Substitutions in a minibinder against an archaeal thioredoxin family protein

The target was a thioredoxin family protein from Archaea.

Target sequence: MKNIVDIQAEDFDDEIKSNNPVVVEFWIKSCGNCKKFKPIYETLSEIFGGRLKFTRINMFESVKNLRLAEGLGVEETPTVKLFQKSKEIGEIVGFKRLEAATEEIKKIVKKSN

Starting binder sequence: MSDERDRIVEEAMEEINELLERMDSESKEEFLRNLEKILEKYGEYPEVRIAFRFVLRSFRDRQ

Co-folded model of the target and the binder:
Amino acid sequence: MKNIVDIQAEDFDDEIKSNNPVVVEFWIKSCGNCKKFKPIYETLSEIFGGRLKFTRINMFESVKNLRLAEGLGVEETPTVKLFQKSKEIGEIVGFKRLEAATEEIKKIVKKSN
Amino acid sequence: MSDERDRIVEEAMEEINELLERMDSESKEEFLRNLEKILEKYGEYPEVRIAFRFVLRSFRDRQ
């Protein structure tokens, strides 16, 4: 996960303040779709890594991580949420193939400008 | 984090995570029985019930 930073709930508020969009994957180690999505998320981080910061939060790593995900309305894993200037600007829910996920991110970033 | 409630919920999450590590090596019946024991012990905590929802989805997706 070269360009992807594992973060915790305690880091979240500071991370999402960024003027550049921050991408946050909510995931669980046992999740089959998360396992399939991992190489796709890595490739996305390479495609967009100069413009967007890629992070992920393991929902089951701490109670605070779980509470954060619940408070943000995460109901499925993987869920990718994009934030900019402390606002959620979009999301991708569930497994998506690389091409679809790429187009979704481009759309989200374009709309938030 | 000195909140005793948080410590109890963290303990529950540890048990859930350990059970999930064994998901592929246990029978369906053993996995569900062990999951039920965790709920019996910790099910009064909303965080545990939320985690349980994700666990059941992960289990079904692998079947």
């Amino acid at each position: 996960m070269k360009n992807i930073v594992d973060i915790q709930a305690e880091d979240f508020d500071d991370e999402i303040k960024s003027n550049n969009p921050v991408v946050v994957e909510f995931w669980i180690k046992s999740c089959g779709n998360c396992k399939k999505f991992k190489p796709i998320y890595e490739t996305l981080s390479e495609i967009f890594g100069g413009r967007l910061k890629f992070t992920r939060i393991n929902m089951f790593e701490s109670v605070k991580n779980l509470r954060l995900a619940e408070g943000l309305g995460v109901e499925e894993t993987p869920t990718v949420k994009l934030f900019q200037k402390s606002k959620e600007i979009g999301e991708i829910v569930g497994f998506k193939r690389l091409e679809a996920a790429t187009e979704e991110i481009k759309k989200i970033v374009k709309k938030s400008n | 984090m000195s909140d005793e409630r948080d410590r109890i919920v963290e303990e529950a999450m540890e048990e859930i995570n350990e059970l999930l590590e064994r998901m592929d090596s246990e029978s369906k019946e053993e996995f569900l029985r062990n999951l039920e024991k965790i709920l019996e012990k910790y099910g009064e905590y909303p965080e545990v019930r939320i985690a349980f929802r994700f666990v059941l989805r992960s289990f079904r997706d692998r079947q």

All structures and binding outcomes described here came from computer prediction, and none was measured.

With methionine in place of Phe54, in its third helix, the binder was predicted to hold the target far less tightly. The phenyl ring had rested against the target's Ile28, Met59, Phe60 and the loop from Val74 to Thr77. Methionine reached only Met59, Val74 and Glu75, so a slender, flexible chain probably filled this site poorly. The starting sequence remained the working design.

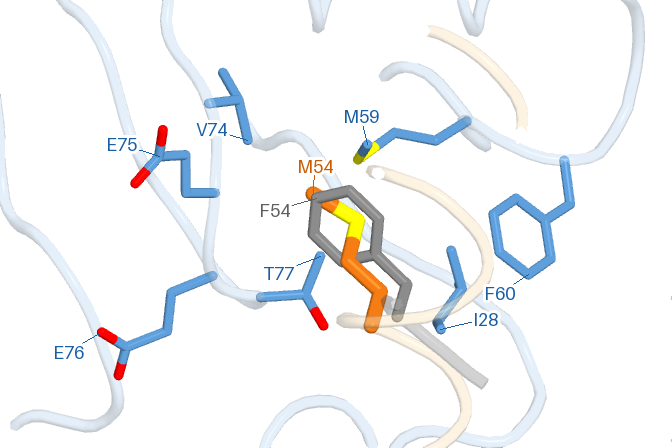
Methionine in place of Phe54 near Ile28, Met59, Phe60 and Val74 to Thr77, with the old side chain gray, the new one orange and target residues blue. In every panel, a dashed line is a polar contact in that particular model; only those that persist from model to model count as bonds in the text.

The next mutant carried glycine in place of Glu10, phenylalanine in place of Leu20 and glutamate in place of Arg57. In silico, it lowered affinity sharply, and no reliable binding arrangement emerged. Glu10 had hydrogen-bonded to the target's Val63 backbone, Leu20 had lain against Ser30 and Phe60, and Arg57 had grazed Glu75 and Glu76. A helix weakened by glycine, crowding by the ring or repulsion between acids could each have contributed. The mutant was dropped.

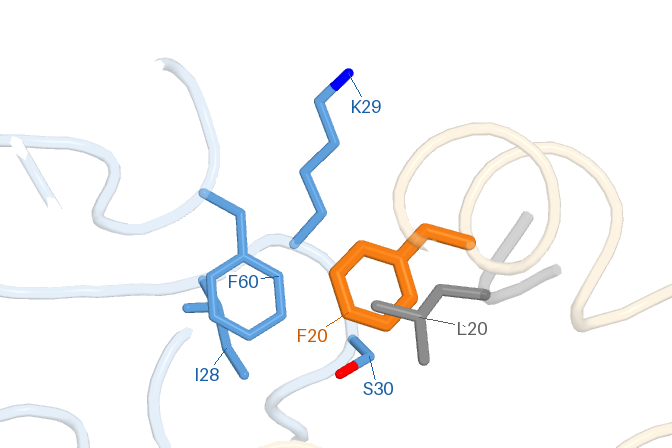
Phenylalanine in place of Leu20, with the target's Ile28, Lys29, Ser30 and Phe60.

With tyrosine in place of Arg5, in the first helix, predicted affinity increased. The arginine had put a positive charge close to the target's Arg67, whereas the neutral tyrosine only brushed that residue. Relief of repulsion may have been part of the benefit. The binder's Ser58 also gained contact with the target's Ser30. This mutant became the working design.

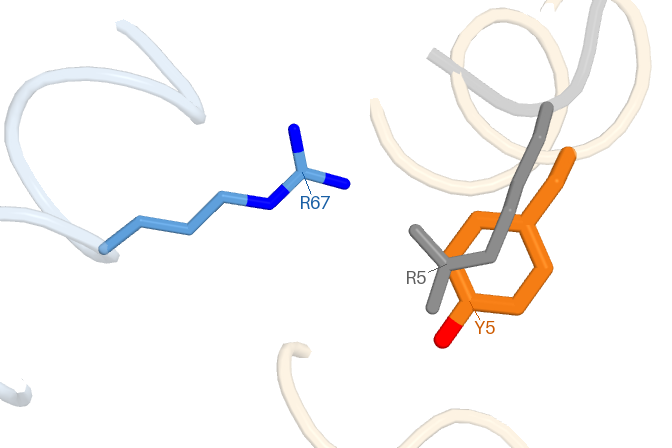
Tyrosine in place of Arg5, with the target's Arg67.

With alanine in place of Val9, the modelled binder appeared to bind about as tightly as the working design. The smaller side chain still met the target's Val63, while the binder's Glu47 gained contact with Val63 and its Ile50 with Leu66. A methyl group seemed sufficient at this first-helix position, but it brought no advantage, and Val9 stayed.

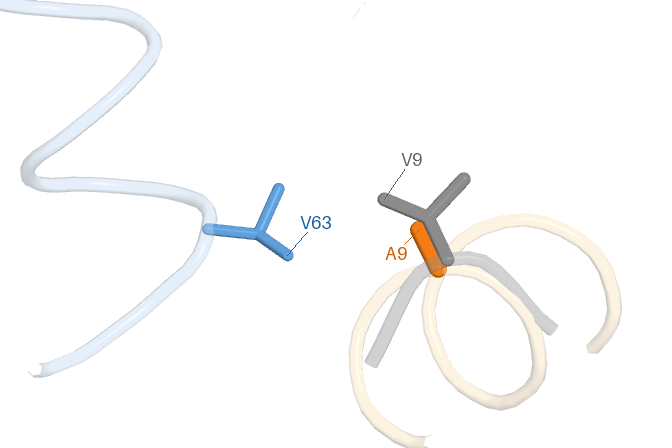
Alanine in place of Val9, with the target's Val63.

In silico, aspartate in place of Glu21 left affinity essentially unaltered. The glutamate, in the first helix, had made only glancing contact with the target's Lys29, and the shorter acid formed a salt bridge with it. Such pairs at the edge of an interface often add little because water competes for both charges, which may have applied here. Glu21 was retained.

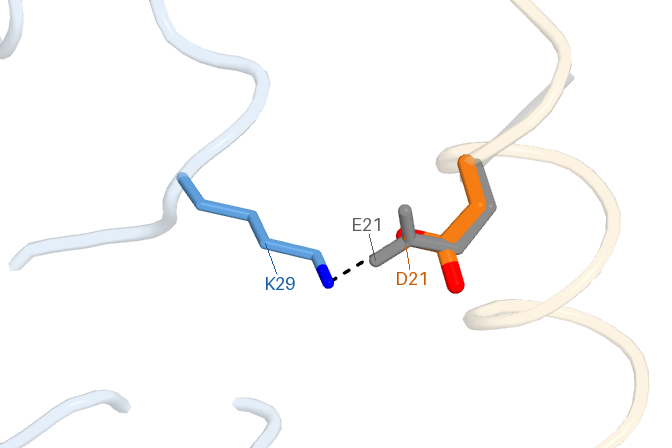
Aspartate in place of Glu21, with the target's Lys29.

Another mutant combined lysine in place of Glu47, histidine in place of Phe54 and serine in place of Asp61, all in the third helix. Its predicted affinity fell steeply, and it could not be placed on the target with confidence. Lysine reversed the charge that had paired with the target's Arg67, and histidine brought a polar ring to the site beside Met59 and Val74. Asp61 had only skimmed Asn33. The first two seemed the likelier causes, though neither was isolated, and nothing was carried forward.

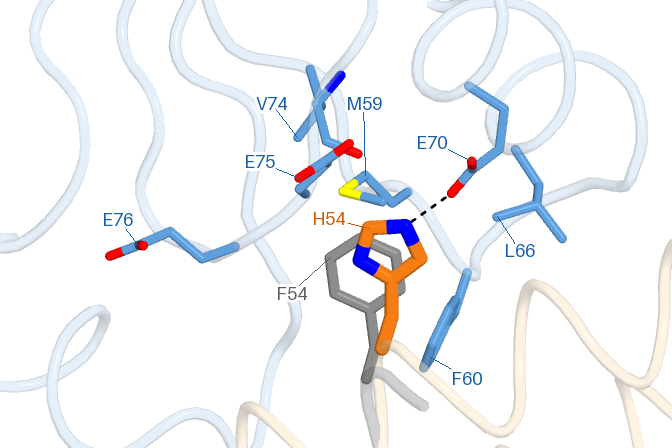
Histidine in place of Phe54, with the target's Met59, Phe60, Leu66, Glu70 and Val74 to Glu76.

With serine in place of Ala51, the binder was predicted to bind less tightly. Both residues touched the target's Phe60 from the third helix, but in the mutant the binder's Phe54 lost contact with Ile28. A hydroxyl is costly to bury without a hydrogen-bond partner, and this spot beside an aromatic ring probably preferred a small nonpolar group. Ala51 stayed.

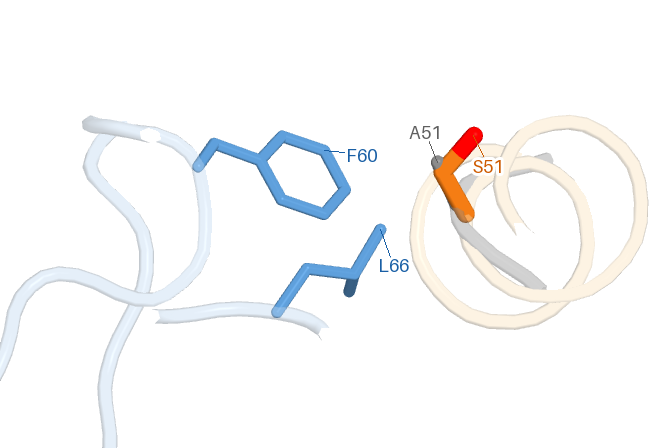
Serine in place of Ala51, with the target's Phe60 and Leu66.

In silico, aspartate in place of Ser58 raised affinity. The serine, in the third helix, had rested against the target's Ser30. Aspartate instead lay against Cys31 and hydrogen-bonded to the backbone of Gly32, and the binder's Ile50 picked up Leu66. Gly32 sits at the start of a target helix, where free backbone NH groups tend to welcome a carboxylate, which offered a plausible explanation. Asp58 joined Tyr5 in the working design.

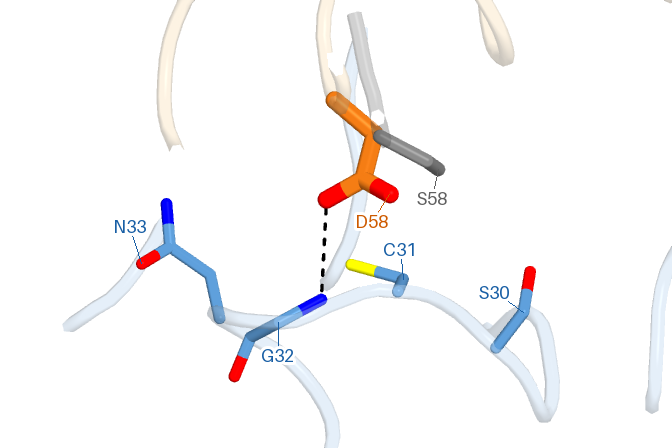
Aspartate in place of Ser58, with the target's Ser30, Cys31, Gly32 and Asn33.

With methionine in place of Leu20, predicted affinity was roughly maintained. The longer side chain kept the target's Ser30 and Phe60 and extended from the first helix to Ile28 and Cys31. Elsewhere, the binder's Asp6 and Met13 gained contacts around Val63, but Asn17 lost its hydrogen bond to the Phe60 backbone and Phe54 lost contact with Phe60. Gains and losses may have cancelled, and Leu20 was kept.

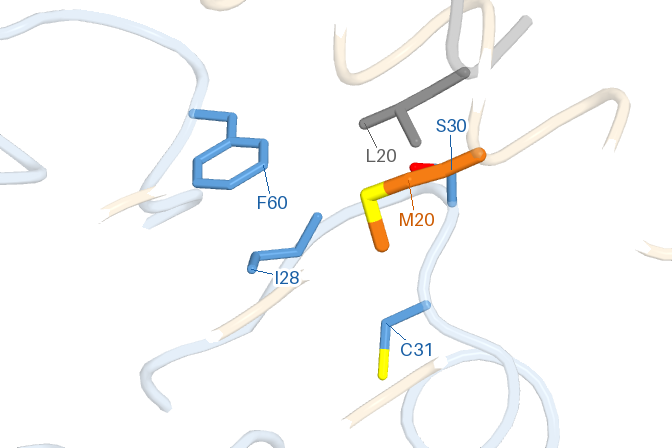
Methionine in place of Leu20, with the target's Ile28, Ser30, Cys31 and Phe60.

With leucine in place of Arg57, the binder appeared in the model to bind just about as tightly. In the working design, this third-helix arginine lay along the target's Glu76 and formed a salt bridge with it. Leucine gave that up and only grazed Glu75. The bridge therefore seemed to contribute little net binding from this position. The working design was unchanged.

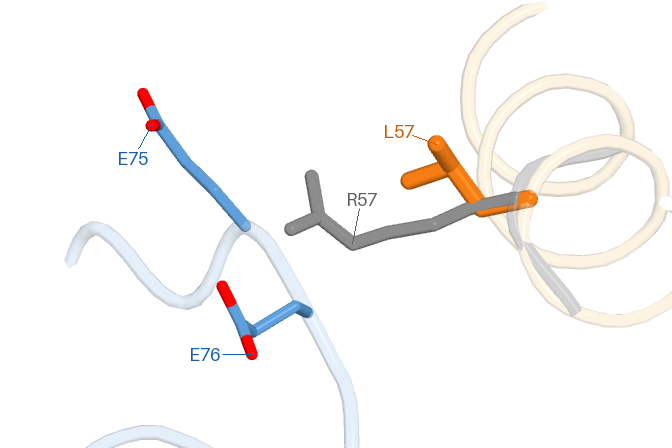
Leucine in place of Arg57, with the target's Glu75 and Glu76.

In silico, glutamate in place of Asp58 made little difference to affinity. It preserved both the contact with the target's Cys31 and the hydrogen bond to the Gly32 backbone. The site apparently accepted either length of side chain as long as a carboxylate reached the backbone. Asp58 remained.

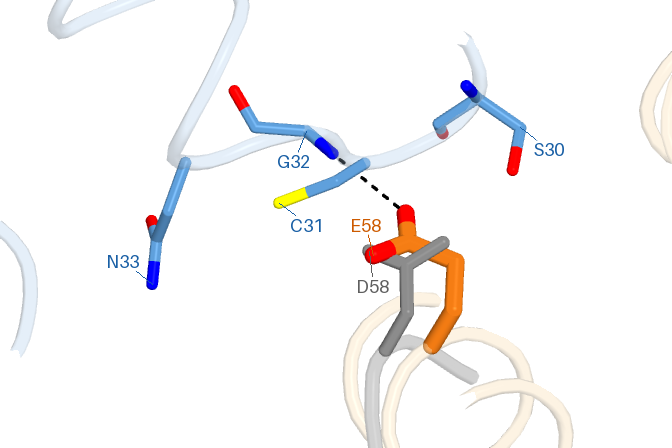
Glutamate in place of Asp58, with the target's Ser30, Cys31, Gly32 and Asn33.

The following mutant had tryptophan in place of Ile16, tyrosine in place of Asn17 and tryptophan in place of Glu47. Its computed affinity decreased greatly, with no dependable model of the complex. Ile16 had touched the target's Phe60, Asn17 had hydrogen-bonded to that residue's backbone, and Glu47 had paired with Arg67. The large rings may have overcrowded the interface while removing those polar links, but their separate effects were unknown. The mutant was discarded.

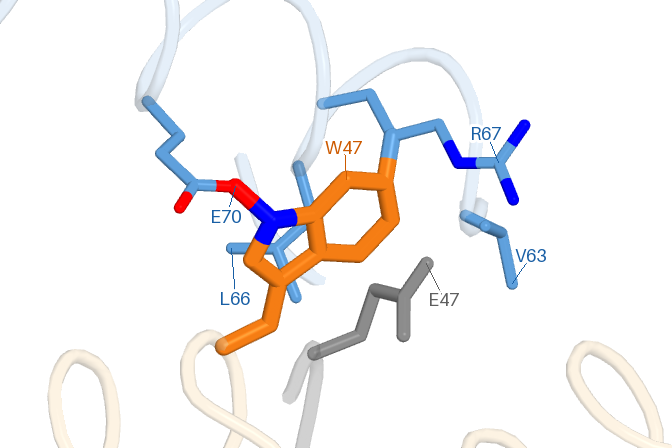
Tryptophan in place of Glu47, with the target's Val63, Leu66, Arg67 and Glu70.

With phenylalanine in place of Tyr5, the binder was expected to bind less tightly. Either ring made only faint contact with the target's Arg67, so the direct contacts did not explain the difference. Farther away, the binder's Met13 and Glu47 gained contacts around Val63, while Leu20 lost Ser30 and Phe54 lost Phe60. Since both rings are neutral, charge was evidently not all that mattered here. Tyr5 stayed.

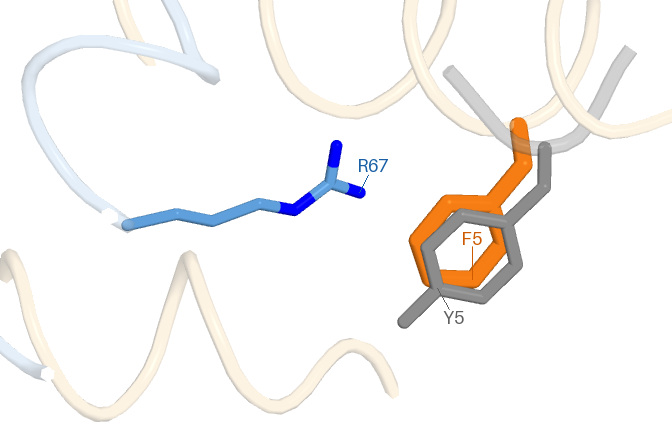
Phenylalanine in place of Tyr5, with the target's Arg67.

Glutamine in place of Asp6, serine in place of Leu20 and glutamine in place of Arg62 together lowered affinity greatly in silico. Position 6 lost its salt bridge to the target's Arg67, position 20 lost its nonpolar contact with Phe60, and position 62 lost its hydrogen bond to the Ser30 backbone. The binder's Glu10 also stopped bonding to the Val63 backbone. Any relief from removing the positive charge near the target's Lys35 seemed to be outweighed. No single substitution could be blamed, and none was kept.

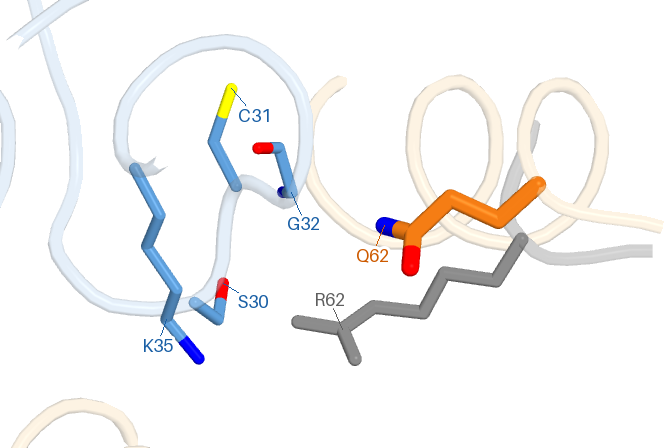
Glutamine in place of Arg62, with the target's Ser30, Cys31, Gly32 and Lys35.

With isoleucine in place of Phe54, predicted affinity was about maintained. Isoleucine touched only the target's Met59, Glu75 and Thr77. The binder's Met13 gained Ser62 and Val63 and its Glu47 gained Leu66, while Glu10 lost its hydrogen bond to Val63. An aromatic ring was thus not essential. A stiff, branched hydrophobe may have suited the site better than methionine had, although that mutant was made on an earlier working design. Phe54 was retained.

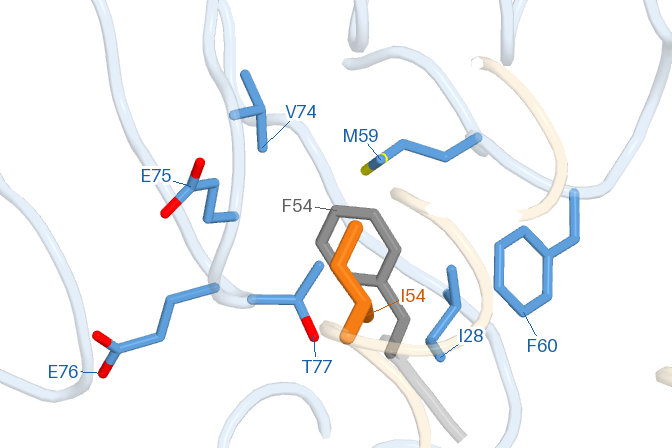
Isoleucine in place of Phe54, with the target's Ile28, Met59, Phe60 and Val74 to Thr77.

With arginine in place of Phe54, the binder was predicted to bind much less tightly, and its position on the target became uncertain. Despite the target's nearby Glu75 and Glu76, the site includes the nonpolar Ile28, Met59 and Val74. A long, flexible, charged side chain was probably a poor match for them. Phe54 again stayed.

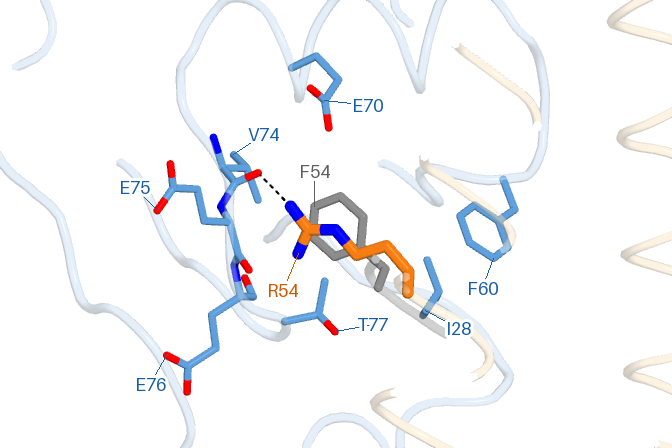
Arginine in place of Phe54, with the target's Ile28, Phe60, Glu70 and Val74 to Thr77.

In silico, leucine in place of Met13, leucine in place of Arg57 and arginine in place of Asp61 together raised affinity. In the first helix, Leu13 kept the target's Phe60 and exchanged Leu66 for Ser62. In the third, Leu57 lay against Glu76, and Arg61 took over the salt bridge to it, where Asp61 had only brushed Asn33. The binder's Asp6 and Glu47 gained Val63, while Leu20 lost Ser30, Ile50 lost Leu66 and Phe54 lost Phe60. Leu57 alone had been neutral, so the gain probably involved one of the other substitutions or their combination. All three entered the working design.

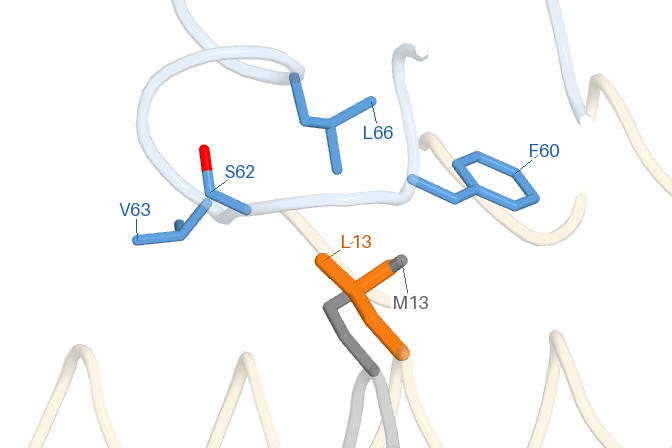
Leucine in place of Met13, with the target's Phe60, Ser62, Val63 and Leu66.

With glutamate in place of Ala51, predicted affinity decreased severely, and no trustworthy bound structure was obtained. Alanine had fitted against the target's Phe60. Glutamate would have pushed a larger, charged group into that nonpolar spot. Together with the milder loss from serine, this suggested that the position tolerated polarity poorly and perhaps had little spare room. Ala51 was kept.

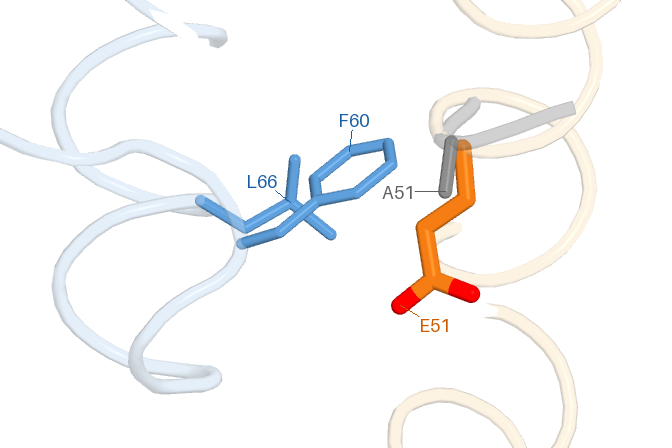
Glutamate in place of Ala51, with the target's Phe60 and Leu66.

With leucine in place of Glu10, lysine in place of Asn17 and serine in place of Arg62, the modelled binder appeared to bind far less tightly. The original residues had hydrogen-bonded to the target's backbone at Val63, Phe60 and Ser30, respectively, and all those bonds disappeared. Leu10 only skimmed Glu61 to Val63, Lys17 merely leaned on Phe60, and Ser62 made no lasting contact. The binder's Leu13 also shifted from the target's Ser62 to Leu66, and Glu47 lost Val63. The missing bonds probably mattered collectively, and the mutant was not adopted.

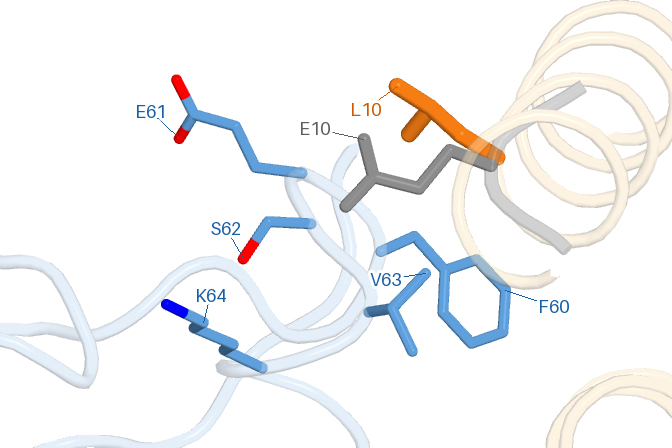
Leucine in place of Glu10, with the target's Phe60, Glu61, Ser62, Val63 and Lys64.

The best design overall therefore carried Tyr5, Leu13, Leu57, Asp58 and Arg61. It was predicted to bind far better than the starting binder, and its interface was modelled with confidence.

Final binder sequence: MSDEYDRIVEEALEEINELLERMDSESKEEFLRNLEKILEKYGEYPEVRIAFRFVLLDFRRRQ

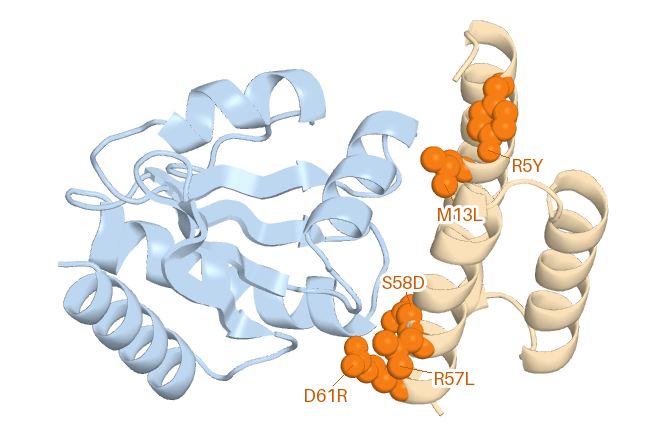
The whole final complex, with the target pale blue, the binder pale orange and the side chains that differ from the start as orange spheres.

The predictions favored a nonpolar center around the target's Phe60, supplied by the binder's Leu13, Ile16, Leu20, Ala51 and Val55. Position 51 did best small and nonpolar, and position 20 accepted methionine. Position 54, facing the target's Met59 and Val74 to Thr77 loop, was served by phenylalanine or isoleucine. Valine or alanine at position 9 sufficed against Val63.

Around this center, the predictions favored an acid at position 58 for the target's Gly32 backbone, and tyrosine over arginine or phenylalanine at position 5. The best design also paired Asp6 and Glu47 with the target's Arg67, paired Arg61 with Glu76, and bonded to the target's backbone through Glu10, Asn17 and Arg62, although these residues were only ever changed in combinations. Gaining a salt bridge at position 21 or losing one at position 57 made little difference. The changes to avoid, by these predictions, were serine or glutamate at position 51, methionine or arginine at position 54, and removal of several polar anchors at once.